The target is an aminopeptidase from Pseudomonadota, possibly a single domain of it.

Target sequence: MVRLADYPQLADLAWNRTDEFIPADEALQLYERNWRFIEPARLNERERNLIERLRAEFGNGDLNA

Starting antibody Fv, with VH and VL each numbered sequentially: VH: EVKLEESGGGLVQPGGSMKLSCATSGFDFSNSVVDWVRQSPEKGLEWVAEIWSWDSFVATYYAESVKGRFTISRDDSKRRVYLQMNTLRAEDTGIYYCTGGNADEQQMLYWGQGTLVTVSA VL: DVVMTQTPLSLPVSLGNQASISCRSSQSSQNPLAQTHVHWYLQKPGQSPKLLIYKVSNRASGVPDRFSGSGSGTDFTLKISRVEAEDLGVYFCSQLSPDTTTFGSGTKLEIK

This is the structural model for those sequences.
């Protein structure tokens, strides 16, 4: 489970959610489907590490639309 | 100074193939967004494809009208973005621009001069 | 499937007068990411498009303050408070969605 409030840009992607926590695979799906709205240079280290962990656990190592 | 320069356009028959190149300089190619946008009198500006680069990650996006026929790609050593166009149709005719810049800048901030693609029998 | 409906298609205006151009998006008004990623471009005769306004209301570097953008939901407006001869050309709006980018059909600004 991922706490949305801890990850500013993920929280923005989850604009239609009221959940405090979401499943980790759903967090990856939000990043992958909405990558065009992410500002990578403004990701803090915690959110960068989250994205890397999610990709390693659930993804193939690439971000695809 | 940021620069984008398109090349590779020309005349091609329907069903043919063509590869466009966009030479880039003056921005961080590893963290960049580059789009292809085409222009014709009938359709005006039409977005075609985009390649997002974030260090080791690459994401690509395509307009529905070109999916399965066009491929956007990049060569980091040459700092170039490419558009491979296959199964070309008359409606693909137009001026093709590459546009973009650093990933932390505004999208489509810098534009090339365009290269003409004509698909005609 | 996103459509940006731009009006008018042609806009004759006297120098010094105000000009106003509208874009309406078919994108759902409930997506705030798409709502904030609306941009405006000017293509002067014989040139490539150039960014004027990004994210609804922000002027790009070097753009005079007589250009302003506004809007929310599905309705967006570009205003030029005092049109100058250098402003003539075709104006395009655009909107970013998760999987596409869409341009409006263009508005040709003509000096009367």

All structures and effects described here come from a computational model and have not been verified by measurement.

## Mutant 1

Problem: Summarise the predicted binding consequence of VH F57M with VL D99S and T100S.

Solution: Essentially unaltered binding, so the starting Fv remains the working design. In CDR-H2, methionine lies against target R55 and L63 just as phenylalanine does. In CDR-L3, position 99 only grazes target R36 with either side chain, and position 100 keeps its backbone hydrogen bond to R36. VH T60 adds a backbone hydrogen bond to target N64. Preserving the existing contacts probably explains the tolerance.

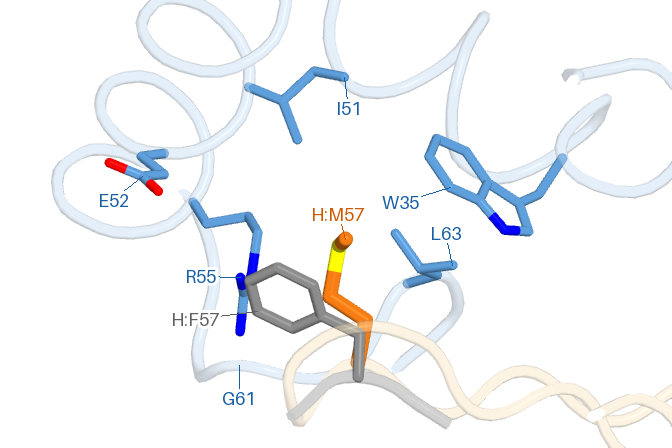
VH F57M beside target W35, I51, R55 and L63, with the old side chain gray, the new one orange and target residues blue. Each close-up shows one of several predicted models, with close polar atoms joined by dashes; the description keeps to bonds found in a majority of the models.

## Mutant 2

Problem: Is VL D99N predicted to be harmful or helpful to the complex?

Solution: Neither; it is roughly neutral and is not kept. Aspartate and asparagine both only brush target R36, so the charge at this CDR-L3 position seems to matter little in this pose. A new hydrogen bond from VL N31 to target W15 brings no evident benefit.

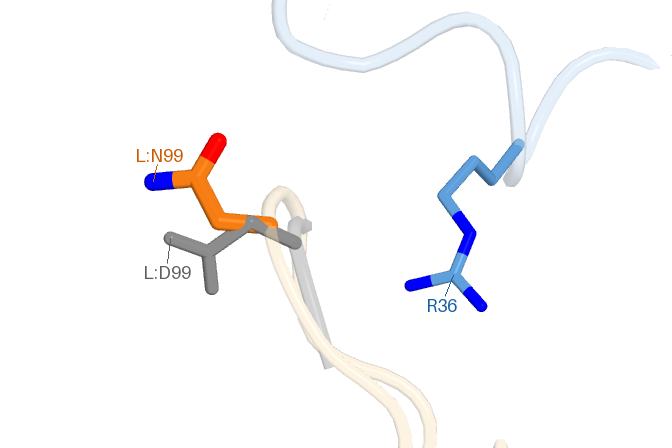
VL D99N near target R36.

## Mutant 3

Problem: Is the predicted effect of VH E50Y with VL L33Y and P98E on affinity positive, negative or null?

Solution: Negative, and the working design stays. Before substitution, VH E50 in CDR-H2 forms a salt bridge with target R36. VL L33 in CDR-L1 nestles among target D12, L13, W15 and F37, and VL P98 in CDR-L3 also meets F37. The mutant cannot be placed reliably, so its contacts are unknown. Losing the acid, crowding the leucine site or putting charge beside an aromatic ring could each contribute.

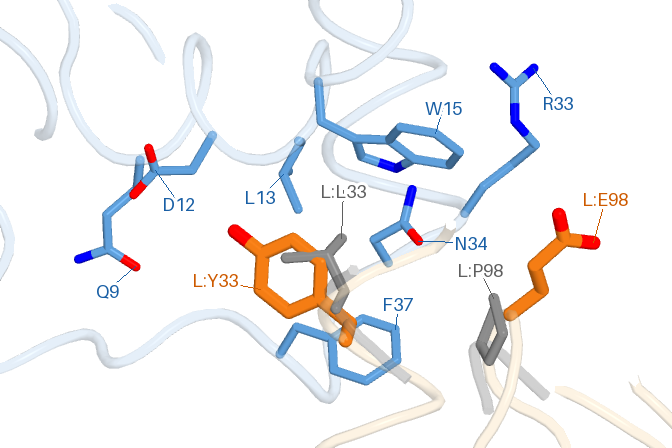
VL L33Y and P98E with target D12, L13, W15, R33 and F37.

## Mutant 4

Problem: What happens to predicted binding with VH D55E plus VL L33I and P98L?

Solution: It is reduced, and the mutant is set aside. The longer glutamate in CDR-H2 turns a marginal contact with target R48 into a salt bridge, and VL N31 hydrogen-bonds to target W15. However, VL I33 loses W15 while keeping target D12, L13 and F37, and VL L98 shifts from target F37 to R33. The lost aromatic contacts may outweigh the gains, though no single substitution can be blamed.

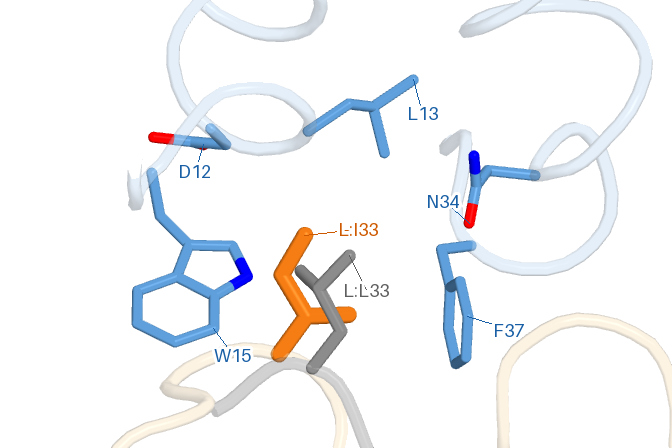
VL L33I among target D12, L13, W15 and F37.

## Mutant 5

Problem: In the model, does VH Q106F with VL L33N and T100S harm or help the complex?

Solution: Neither, so the working design is unchanged. Neither glutamine nor phenylalanine at VH 106, in CDR-H3, engages the target consistently. VL N33 gives up target L13 and W15, keeps F37 and hydrogen-bonds to the D12 backbone. VL S100 retains the backbone bond to target R36, and VL N31 bonds to W15. Polar gains may offset the lost hydrophobic contact.

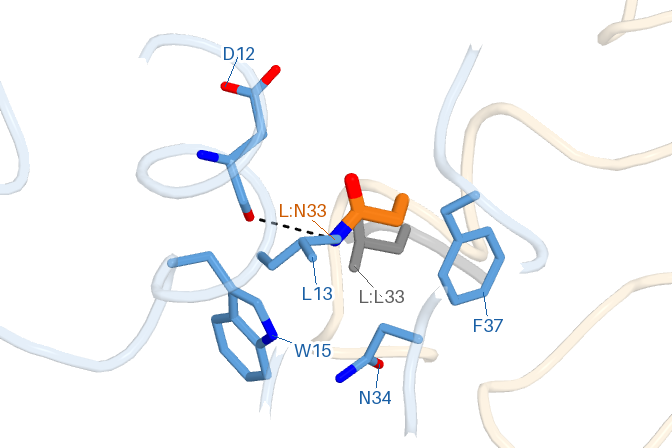
VL L33N among target D12, L13, W15 and F37.

## Mutant 6

Problem: Is the computed effect of VH Q106K on affinity positive, negative or null?

Solution: Positive, and this mutant becomes the working design. Where glutamine has no lasting contact, lysine lies along target R36 and F37 and hydrogen-bonds to the backbone of R36 and I38. Its long, flexible chain ends in an amine suited to backbone carbonyls, a feature the earlier phenylalanine lacks. Nearby, VH D104 gains contact with target E39 and a hydrogen bond to the A41 backbone, while VH W52 loses R36. The gain probably comes from anchoring CDR-H3.

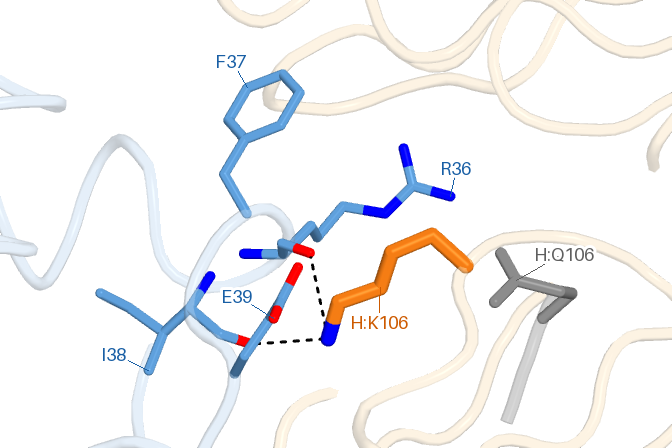
VH Q106K with target R36, F37, I38 and E39, the old binder laid onto the new pose.

## Mutant 7

Problem: Summarise the expected binding consequence of VH D104S.

Solution: Little change, and aspartate stays. Serine at this CDR-H3 position still touches target E39 and hydrogen-bonds to the A41 backbone, although it packs less against A41. VH F57 picks up target L63. A small polar residue appears sufficient here, with or without charge.

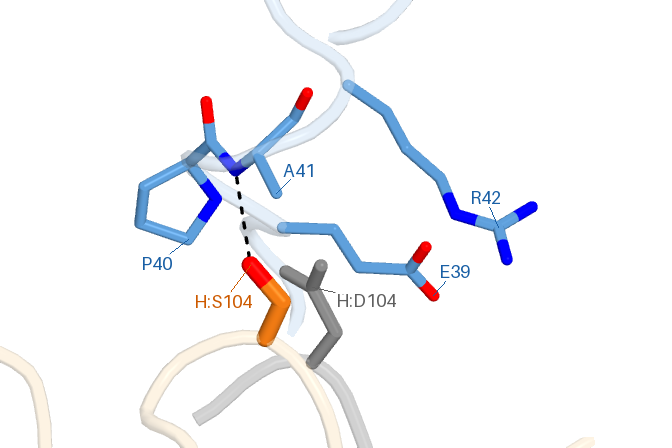
VH D104S beside target E39, P40, A41 and R42.

## Mutant 8

Problem: Is VH M108I predicted to harm or help the complex?

Solution: It is harmful and is not kept. Neither side chain at this CDR-H3 position makes a persistent target contact. Even so, VH D104 loses its packing against target E39, and VH K106 loses its hydrogen bond to the target R36 backbone. Isoleucine branches close to the main chain and may reshape the loop that presents them.

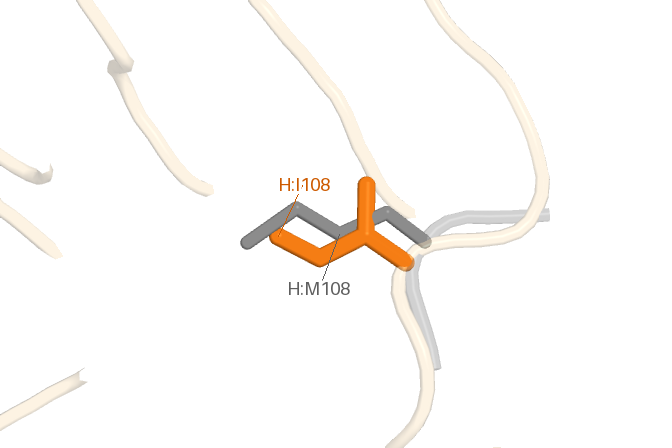
VH M108I, with no target residue close enough to be drawn.

## Mutant 9

Problem: Is the predicted effect of VL L33I, A34V and S97L on affinity positive, negative or null?

Solution: Positive, and all three substitutions join the working design. In CDR-L1, I33 keeps target D12 and F37 but loses L13 and W15, while valine at 34 presses against F37, which alanine hardly reaches. In CDR-L3, L97 preserves the backbone hydrogen bond to target R36. VH D55 also forms a salt bridge with target R48. Fuller hydrophobic cover of F37 is a plausible cause, but the substitutions are not separated, and L33I also appears in the poorer mutant 4.

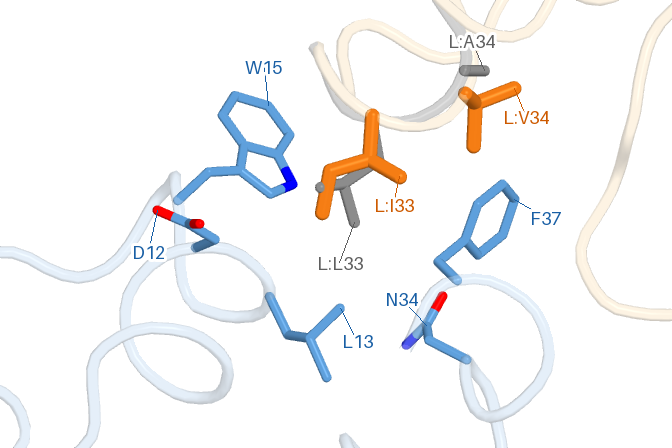
VL L33I and A34V with target D12, L13, W15 and F37.

## Mutant 10

Problem: How does predicted binding respond to VH W52M?

Solution: It is enhanced, and the working design takes up M52. Tryptophan in CDR-H2 contacts target W35 and P40, whereas methionine keeps only P40. VH W54 also loses target R48, and VH D104 comes close to the like-charged target E39. These contacts do not explain the gain; a slimmer, flexible hydrophobic side chain may simply fit more easily.

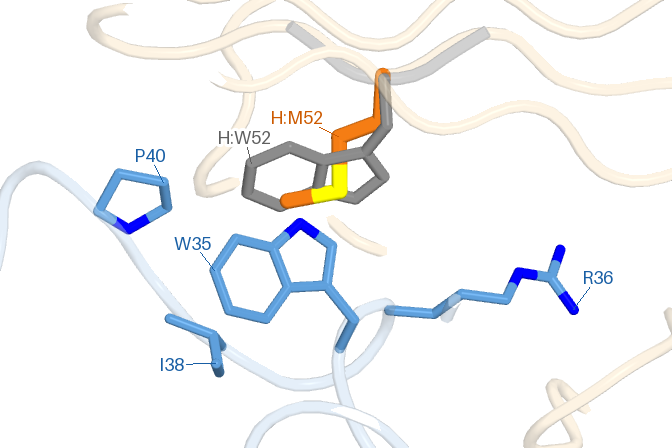
VH W52M with target W35, R36, I38 and P40.

## Mutant 11

Problem: Are VL P32Q, K55R and L96A together predicted to be harmful or helpful?

Solution: Very harmful, so none is kept. In CDR-L1, glutamine scarcely reaches target W15, against which proline rests. In CDR-L2, arginine fails to keep lysine's salt bridge with target E39, despite having the same charge. In CDR-L3, alanine loses target R36 and only skims F37. VH M52 gains target W35, but weakening these separate VL contacts at once probably costs far more.

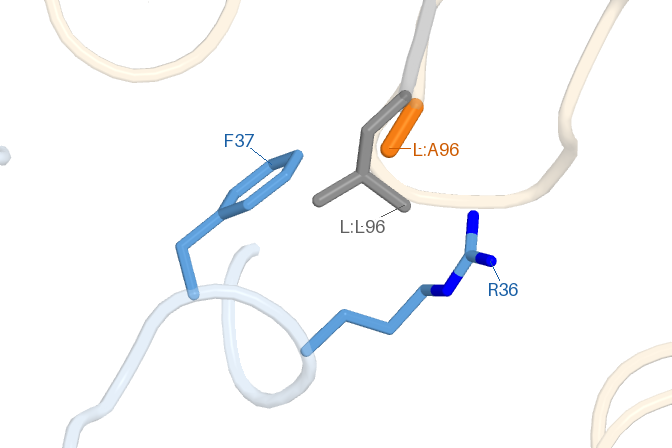
VL L96A beside target R36 and F37.

## Mutant 12

Problem: Is the modelled effect of VH E50D on affinity positive, negative or null?

Solution: Negative, and glutamate stays. The salt bridge with target R36 survives, but the one between VH D55 and target R48 disappears. VH M52 gains target W35, and VH D104 moves away from target E39. The shorter acid may have to shift CDR-H2 to reach R36, which suggests that length matters as well as charge.

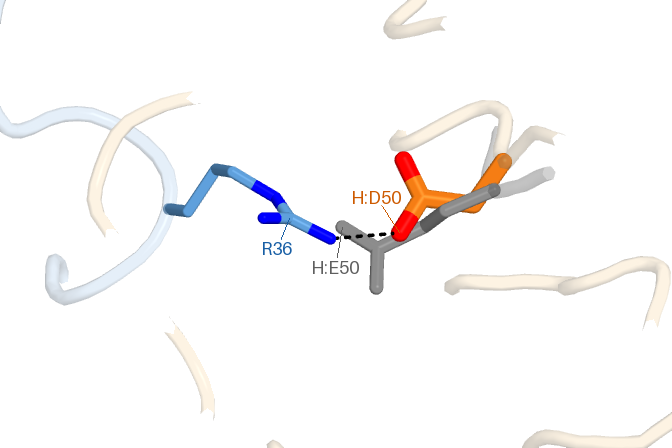
VH E50D beside target R36.

## Mutant 13

Problem: Summarise the predicted binding consequence of VH M52D and S56G with VL T100R.

Solution: Reduced binding, leaving the working design as it is. VH D52 abandons target P40 and merely brushes W35 and R36. VH G56 loses serine's faint contact with target E52, and neighbouring VH F57 loses target W35 and I51. VL R100 keeps the backbone bond to target R36. An acid in a hydrophobic site and a more flexible CDR-H2 are possible causes, though neither is tested alone.

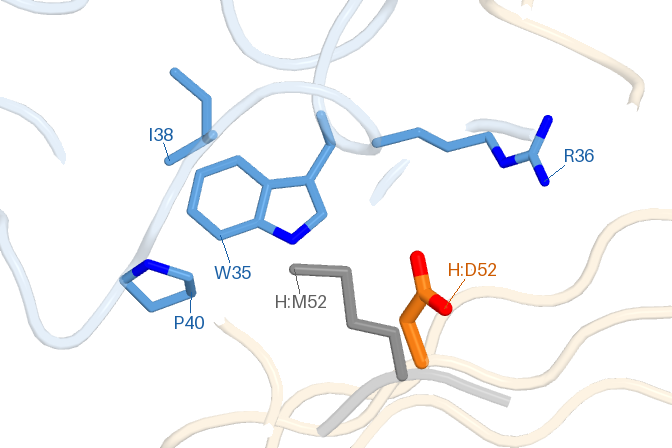
VH M52D with target W35, R36, I38 and P40.

## Mutant 14

Problem: Is VH D104Q with VL P32I and L96P expected to harm or help the complex?

Solution: It is strongly harmful and is discarded. Glutamine removes the like-charge pairing with target E39 but loses the packing along E39, P40 and A41 and the hydrogen bond to A41. Since serine keeps that bond, glutamine may be too long. VL I32 still meets target W15, and VL N31 gains a hydrogen bond to it. VL P96 keeps target F37 but loses R36, while VL V34 loses F37 and VH F57 loses target I51. The damage is too widespread to assign to one substitution.

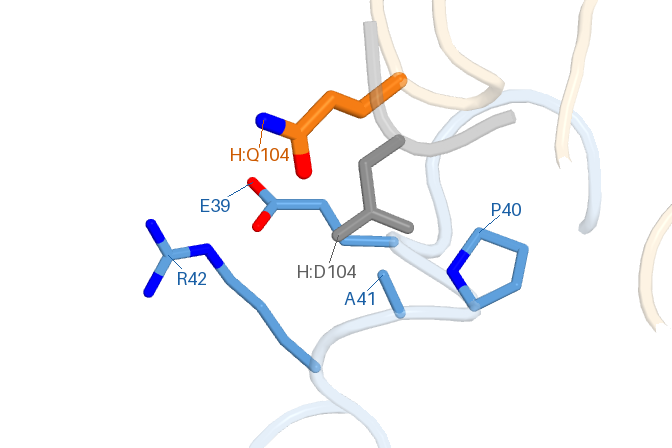
VH D104Q beside target E39, P40, A41 and R42.

## Mutant 15

Problem: Is the predicted effect of VL L97F, T100L and T101L on affinity positive, negative or null?

Solution: Strongly negative, so none is carried forward. CDR-L3 positions 97 and 100 keep their backbone hydrogen bonds to target R36, but leucine at 101 lacks threonine's hydroxyl and loses its bond to R36. VH F57 loses target I51, while VH M52 gains target W35 and VL N31 bonds to target W15. Bulky nonpolar groups probably suit the surroundings of this arginine poorly.

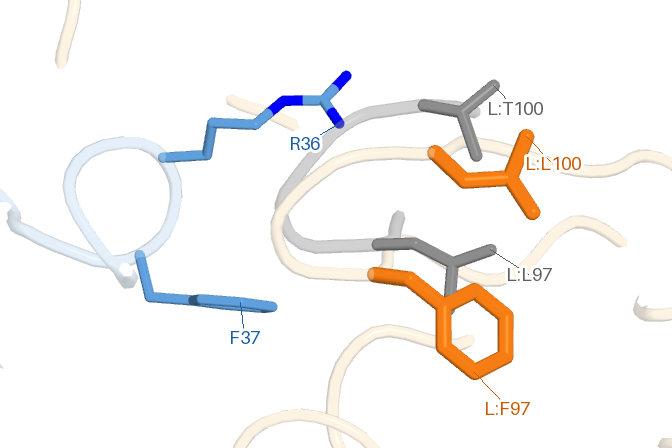
VL L97F and T100L with target R36 and F37.

## Mutant 16

Problem: What is the predicted binding consequence of VH A103I?

Solution: Reduced binding, and alanine stays. Both side chains at this CDR-H3 position touch target P40. With isoleucine, VH M52 gains target W35 and R36, and VH W54 regains R48. However, the VH D55 salt bridge with R48 breaks, VH F57 loses target I51 and VH K106 loses target F37. The extra bulk appears to displace its neighbours.

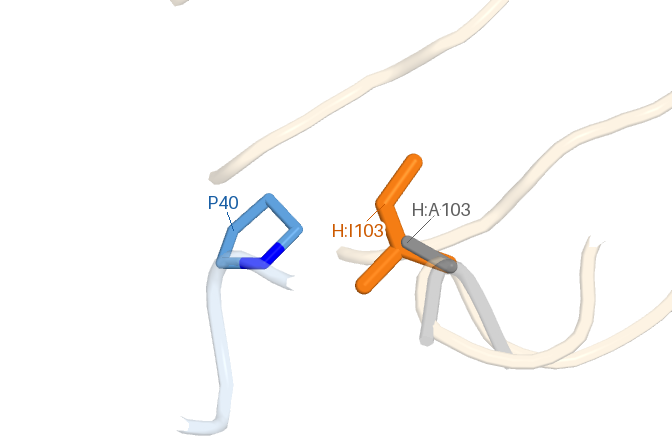
VH A103I beside target P40.

## What this target wants

The best design overall is mutant 10, which carries VH W52M and Q106K with VL L33I, A34V and S97L. It is predicted to bind far better than the starting Fv, with moderate confidence in the modelled interface.

Final sequence: VH: EVKLEESGGGLVQPGGSMKLSCATSGFDFSNSVVDWVRQSPEKGLEWVAEIMSWDSFVATYYAESVKGRFTISRDDSKRRVYLQMNTLRAEDTGIYYCTGGNADEKQMLYWGQGTLVTVSA VL: DVVMTQTPLSLPVSLGNQASISCRSSQSSQNPIVQTHVHWYLQKPGQSPKLLIYKVSNRASGVPDRFSGSGSGTDFTLKISRVEAEDLGVYFCSQLLPDTTTFGSGTKLEIK

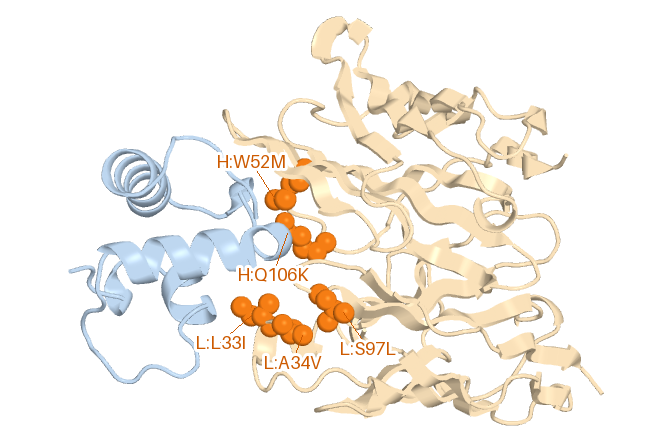
The whole final complex, with the target pale blue, the binder pale orange and side chains that differ from the start as orange spheres.

The predictions favor a polar network around target R36: glutamate at VH 50, lysine at VH 106 reaching the target backbone, threonine at VL 101, and backbone bonds from VL 97 and 100. Target F37 takes hydrophobic cover from VL I33, V34, L96 and P98, while VL residues 30 to 32 lie against target W15.

Around target P40, the model prefers methionine at VH 52, alanine at VH 103 and a short polar residue at VH 104. VH W54 and F57 cover target W35 and its hydrophobic neighbours. Salt bridges from VL K55 to target E39, VH D55 to target R48 and VL D99 to target R33 complete the site.

The predictions disfavor shortening VH E50 or placing isoleucine at VH 103 or 108. On the less certain evidence of combined substitutions, they also argue against an acid at VH 52, replacing VL L96 with alanine or proline, and swapping the CDR-L3 threonines for large nonpolar side chains.